The target is the copper chaperone PCu(A)C.

Target sequence: MMKRNMKLKSIAVVAVLTIAFTSCSSDSESTTEESDATVETEVASTEVAAEATITVEDAWARTSPMDATVGAAYMNITSSADDALVGASVDTSVAMMTQVHETTTAADGSMGMQEIKSLPLLAGVKTELKPGGYHVMMMKLVKPLVVGETVSITLTFESGSTQIVEVPVLEEAP

Starting minibinder sequence: DEEFYYNFRLDASDEEIIEQYERLQDILNYYYKNFDIDDEEILKYIALLYELWNILEDKYGKIKRRREQ

Here is the predicted structure of the unmutated complex.
Amino acid sequence: MMKRNMKLKSIAVVAVLTIAFTSCSSDSESTTEESDATVETEVASTEVAAEATITVEDAWARTSPMDATVGAAYMNITSSADDALVGASVDTSVAMMTQVHETTTAADGSMGMQEIKSLPLLAGVKTELKPGGYHVMMMKLVKPLVVGETVSITLTFESGSTQIVEVPVLEEAP
Amino acid sequence: DEEFYYNFRLDASDEEIIEQYERLQDILNYYYKNFDIDDEEILKYIALLYELWNILEDKYGKIKRRREQ
Repeated sequence: MMKRNMKLKSIAVVAVLTIAFTSCSSDSESTTEESDATVETEVASTEVAAEATITVEDAWARTSPMDATVGAAYMNITSSADDALVGASVDTSVAMMTQVHETTTAADGSMGMQEIKSLPLLAGVKTELKPGGYHVMMMKLVKPLVVGETVSITLTFESGSTQIVEVPVLEEAP
Repeated sequence: DEEFYYNFRLDASDEEIIEQYERLQDILNYYYKNFDIDDEEILKYIALLYELWNILEDKYGKIKRRREQ
């Protein structure tokens, strides 16, 4: 049972990251004498537009072969205001890591894939996550994705909104 | 076997699509059975191959349905 050292090699990447910001302390309180200002400056200058709405439609995930260690989900996302998809997650009983990915094409025509940290959502525009484009990649699957089941995927947006999407597992793209 | 790019053609004949599909399926099955999922570089490569296989799965299905008619 000790055969899992395909690659033992972990470089301890020394990230002694001395995050000494600014003058060794963010003096968030250079305002010791400001509290005297009564805040009658009203700030209703920005009219609150109608609440933004994010709609997720046509979600599905591909059923996995028995031994698969990754899986993919697809969907269409529309936001009424400009926003961005900045994260996706599933319960750790499903997969240990979840990322948003983009399929890329190199200059020689070969194809690759990269994680992206932000997928812009333009107001009113349906943004498609589909095979060969953007997608949610579930990595380190804990169990196979079985047709007839659903996966709950939590999407996180730059605006601070979240959406929980119930994603059916299918054999073929709908 | 550690490349993060893969030679792949979508604009191809049915026979080329079938060949690519079967090759990717064989490679993926090998990786699923032989690699520890804790190796993140390998896992990223598996994810690339899986997505490419996934694209071909729908085309392969269409080819089979056409040939059954």

All structures and changes in binding described here are computed predictions, not measurements.

## Mutant 1: F8->L

The binder loop mutation F8->L is predicted to stabilize the complex and is carried forward. Both side chains rest against target M111, so the contacts alone do not explain the gain. The smaller, aliphatic leucine may fit the methionine better.

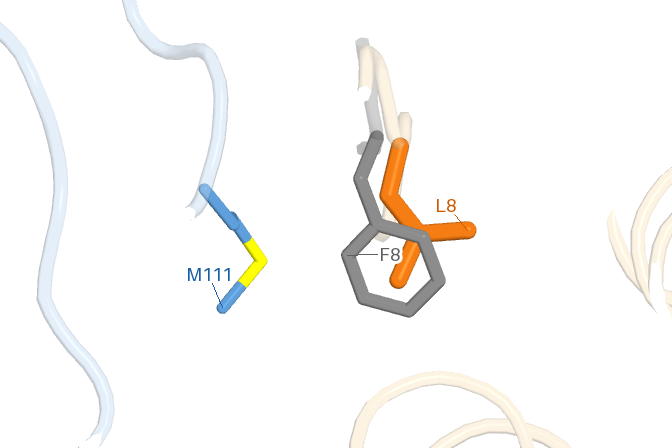
F8->L beside target M111, with the old side chain in gray, the new one in orange and target residues in blue. Throughout, dashed lines are the polar contacts of just the one model drawn; only those that persist from model to model count as bonds in the text.

## Mutant 2: Y32->Q

Y32->Q, in binder helix 1, leaves the ranking essentially unchanged and is set aside. Tyrosine lies against target D67, A68 and T69, whereas glutamine gives up D67 and hydrogen-bonds to the backbone and side chain of T69. Binder I37 also loses contact with target K140, so gains and losses may cancel.

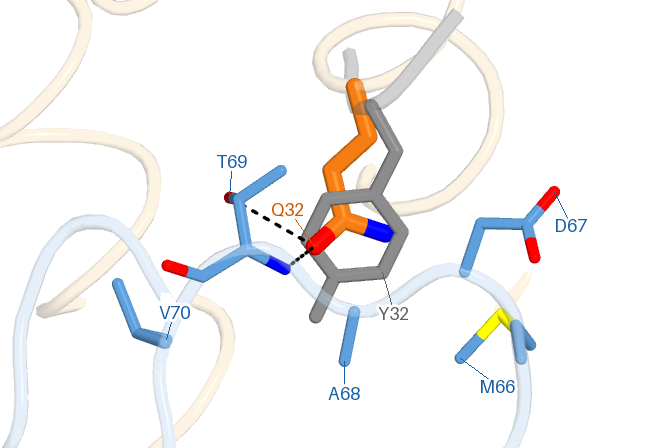
Y32->Q with target residues M66 through V70.

## Mutant 3: L52->M

With L52->M in helix 2, the binder ranks about level with the best design so far, and leucine stays. Either hydrophobic side chain meets target M111. An added contact between binder I55 and that methionine brings no evident benefit.

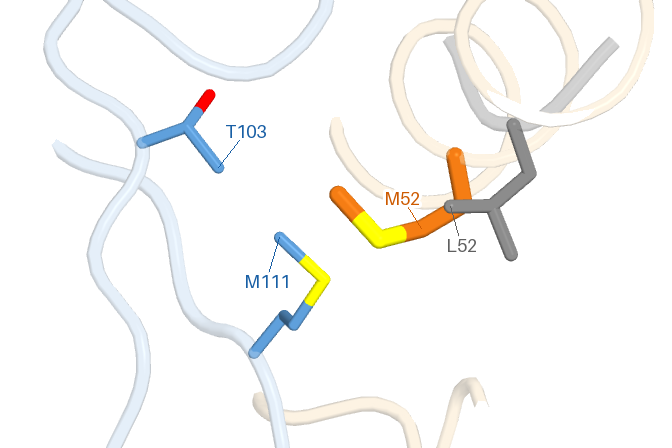
L52->M near target T103 and M111.

## Mutant 4: G61->I

The G61->I mutant is predicted to bind more tightly and becomes the best design so far. Glycine at this helix 2 position has no steady partner, while isoleucine reaches target E172. The added nonpolar surface may cover part of the glutamate's carbon chain, and replacing a flexible glycine may also steady the helix.

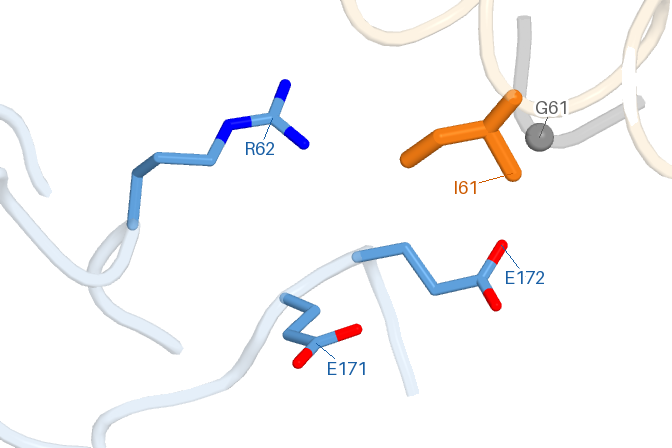
G61->I with target R62, E171 and E172.

## Mutant 5: Y32->N

Y32->N makes little difference to predicted binding and is not kept. Asparagine preserves the contacts that tyrosine now makes with target D67 and A68, and adds a hydrogen bond to T69. Binder Y50 meanwhile loses target A72, which may offset the new bond.

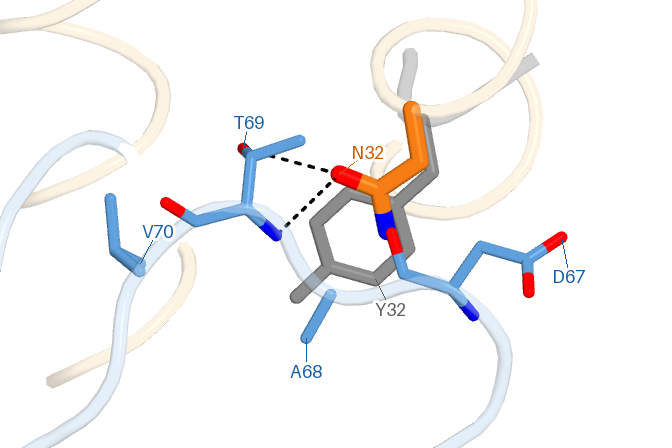
Y32->N alongside target D67, A68, T69 and V70.

## Mutant 6: Y32->Q and E51->S

Together, Y32->Q and E51->S rank higher, and both are carried forward. Binder Q32 again trades contact with target D67 for hydrogen bonds to T69. In helix 2, E51 touches target M113 and H135 and hydrogen-bonds to Y74 and the G132 backbone, whereas serine only grazes this region. The binder shifts, bringing its A47 against target M139 and its Y50 and W53 against target P65.

Y32->Q alone is neutral in an earlier background, which suggests that serine contributes, although it is not tested separately. Partly burying a charged glutamate may cost more than its hydrogen bonds repay.

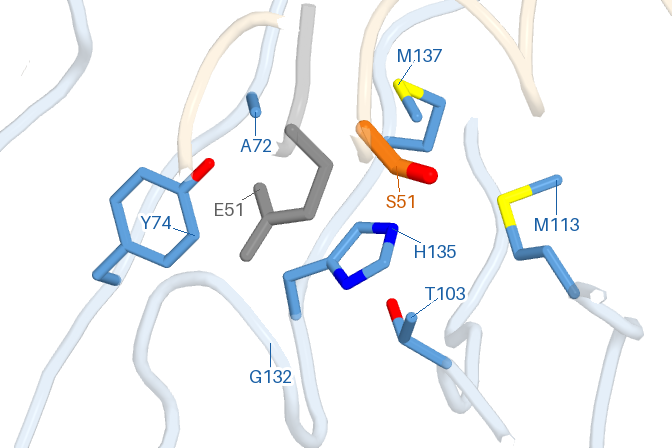
E51->S among target Y74, T103, M113, G132, H135 and M137.

## Mutant 7: I37->T

Predicted binding holds steady with the binder loop mutation I37->T, which is not adopted. Isoleucine touches target T69 and K140, while the smaller, more polar threonine retains only T69 in a shifted pose. This contact with K140 appears dispensable.

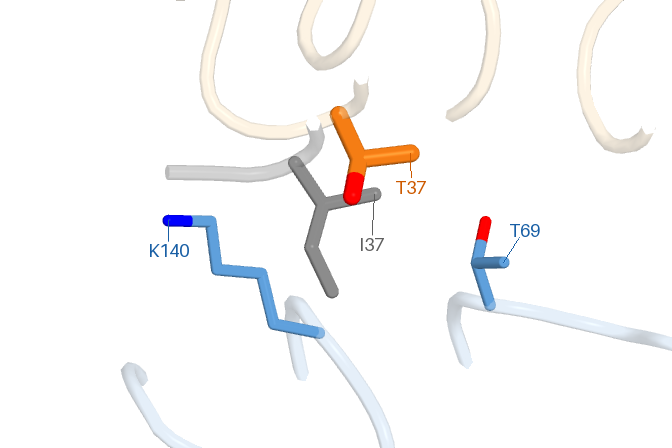
I37->T next to target T69 and K140.

## Mutant 8: I37->L

I37->L ranks about the same as the best design so far, so isoleucine remains. The binder shifts, and leucine keeps target T69 but not K140. Since leucine and threonine fare alike, hydrophobicity seems to matter little here.

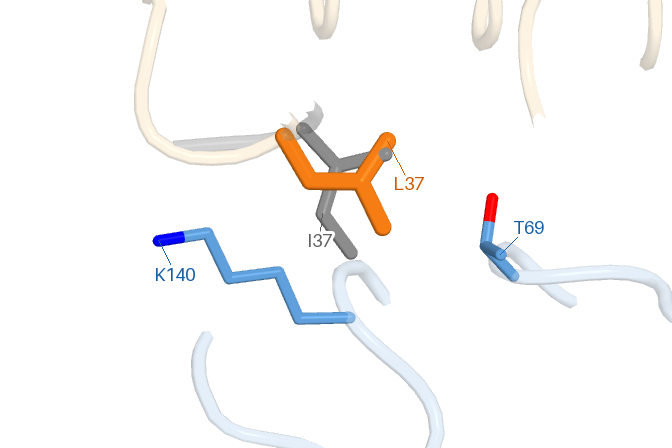
I37->L next to target T69 and K140.

## Mutant 9: Y50->M

Y50->M, in helix 2, is predicted to leave the complex about as stable and is not retained. The tyrosine spans target P65, V70, G71, A72 and M137, but methionine reaches only P65 and V70. As the pose adjusts, binder A47 loses target M137 and binder N54 loses target P131. The contacts do not explain why these losses are tolerated.

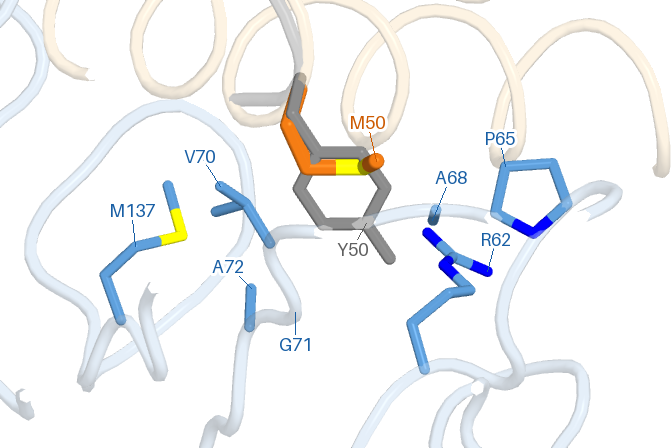
Y50->M facing target P65, V70, G71, A72 and M137.

## Mutant 10: Y6->H and N29->M

Combining Y6->H with N29->M is predicted to destabilize the complex, and both are dropped. Binder loop position 6 keeps its backbone hydrogen bond with target M111, while position 29 in helix 1 adds target P65 to its contact with M66. The binder moves, however, separating its Y5 from target S110 and G112 and its A47 from target M137. These losses may account for the decline, but neither mutation can be singled out.

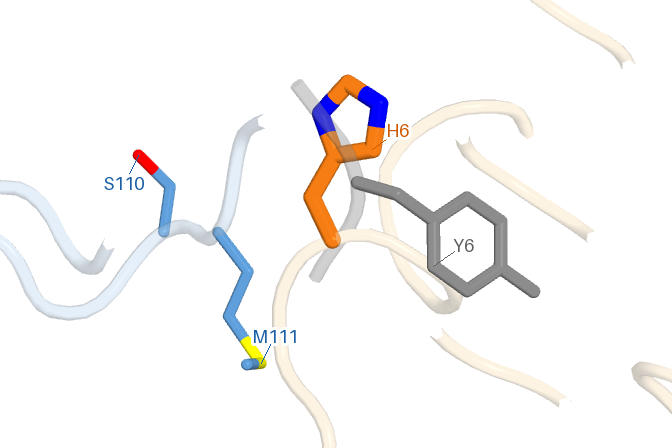
Y6->H beside target S110 and M111.

## Mutant 11: F4->M and S51->E

The mutant carrying F4->M and S51->E is predicted to bind more weakly and is discarded. Either residue at binder loop position 4 only brushes target M111 through M113. The restored glutamate regains its hydrogen bonds to target Y74 and the G132 backbone, but the pose changes and binder N54 no longer packs against target Y74 or P131. This again suggests that glutamate is a poor fit, though an effect of F4->M cannot be excluded.

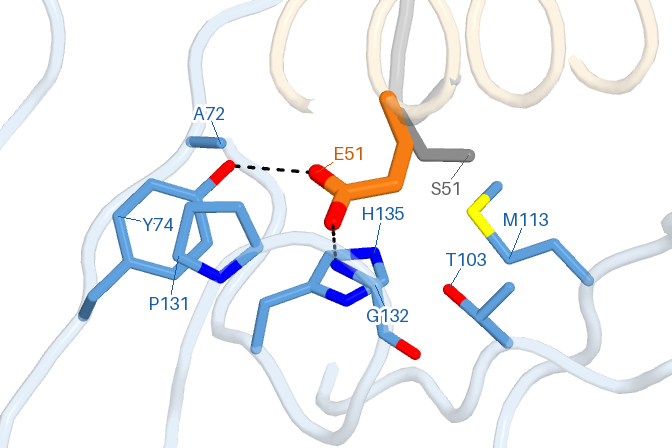
S51->E among target Y74, M113, P131, G132 and H135.

## Mutant 12: N54->S

The ranking hardly moves with N54->S in helix 2, and asparagine stays. Serine preserves the hydrogen bonds to target R62 and Y74 while giving up packing against Y74 and P131. The binder also shifts, parting its A47 from target M139. Hydrogen bonding may matter more than bulk at this position.

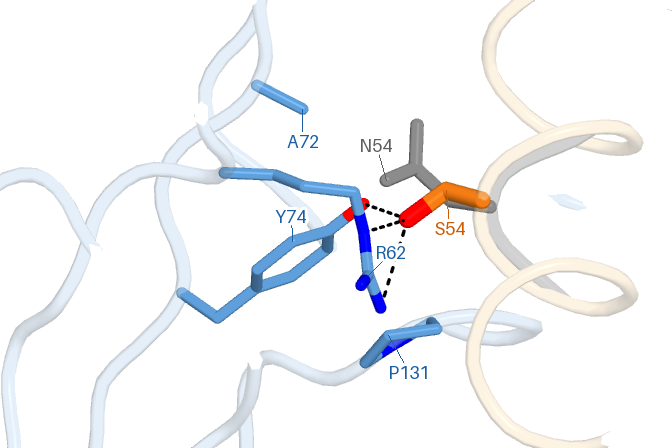
N54->S with target R62, A72, Y74 and P131.

## Mutant 13: D38->N

D38->N, in a binder loop, has no clear effect on predicted binding and is left out. The salt bridge to target K140 becomes a hydrogen bond as the pose shifts. A neutral polar partner seems to serve this lysine about as well as a charged one.

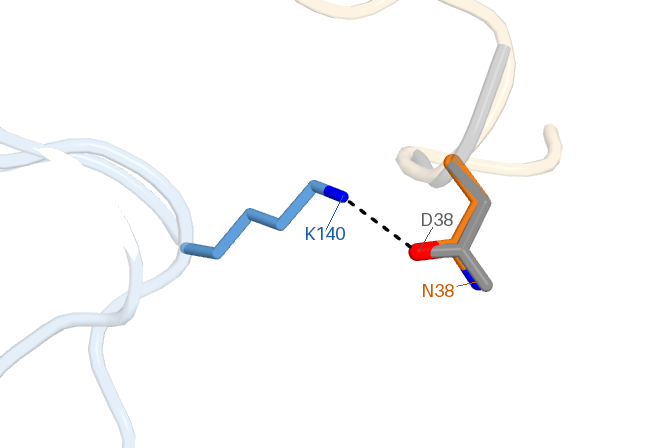
D38->N beside target K140.

## Mutant 14: E2->D

The E2->D mutant ranks on a par with the best design so far and does not replace it. Neither acidic side chain at this loop position contacts the target consistently. The pose changes and binder A47 loses target M137, without apparent cost.

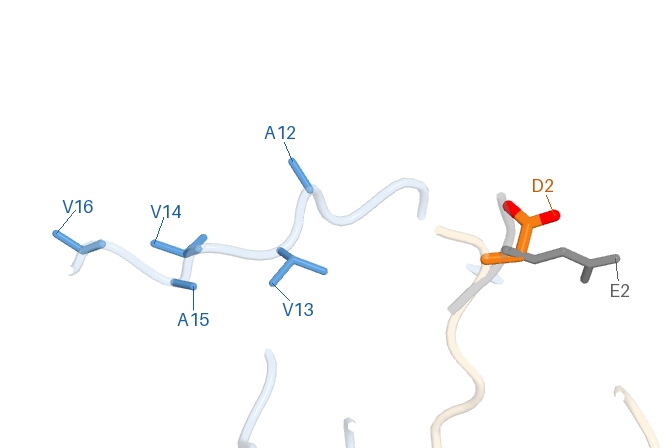
E2->D with target residues A12 through V16.

## Mutant 15: D38->N and Y50->M

With both D38->N and Y50->M, the design is predicted to bind about as well as before, and neither mutation is kept. Binder N38 hydrogen-bonds to target K140 in place of the salt bridge, and binder M50 retains only target P65 and V70. Binder A47 loses target M137 in the shifted pose. Two individually neutral mutations thus remain neutral together.

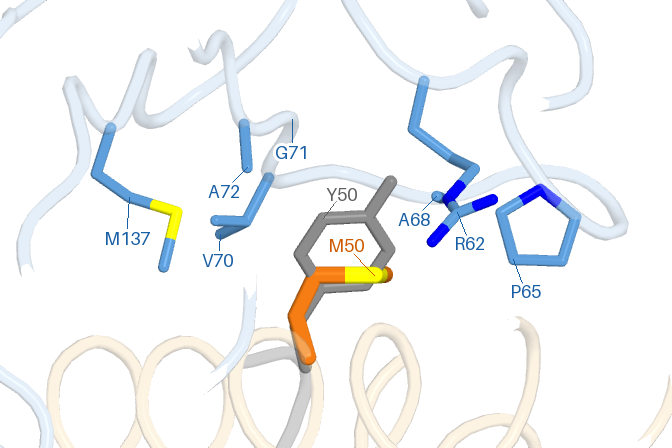
Y50->M with target P65, V70, G71, A72 and M137.

## Final design and target preferences

The best design overall is mutant 6, carrying F8->L, Y32->Q, E51->S and G61->I. It ranks far higher than the starting design, and its interface is predicted with confidence.

Final sequence: DEEFYYNLRLDASDEEIIEQYERLQDILNYYQKNFDIDDEEILKYIALLYSLWNILEDKYIKIKRRREQ

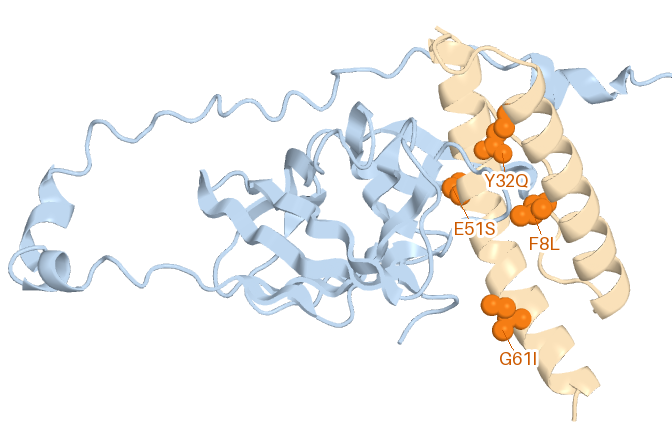
The final complex, with the target in pale blue, the binder in pale orange and side chains that differ from the start as orange spheres.

The predictions favor a binder that covers the target's methionine-rich strands with nonpolar side chains. Binder Y5, L8 and L52 gather around target M111, whose backbone pairs with binder Y6, and leucine is preferred to phenylalanine at position 8. Along helix 2, binder L43, I46, A47, L48 and Y50 cover target V70, M113, M137 and M139.

Further along that helix, the modelled interface is more polar. Binder N54 hydrogen-bonds to target R62 and Y74, a role serine can also fill, while binder D58 and R65 form salt bridges with target R62 and E172, respectively. Isoleucine is favored over glycine at binder position 61, beside target E172. Binder positions 32, 37, 38, 50 and 52 tolerate the alternatives tried.

At binder position 51, the predictions appear to favor a small, uncharged side chain over glutamate, although the evidence comes from paired mutations. They argue against combining F4->M with S51->E or Y6->H with N29->M, and against assuming that an extra hydrogen bond improves a design when neighboring packing is lost.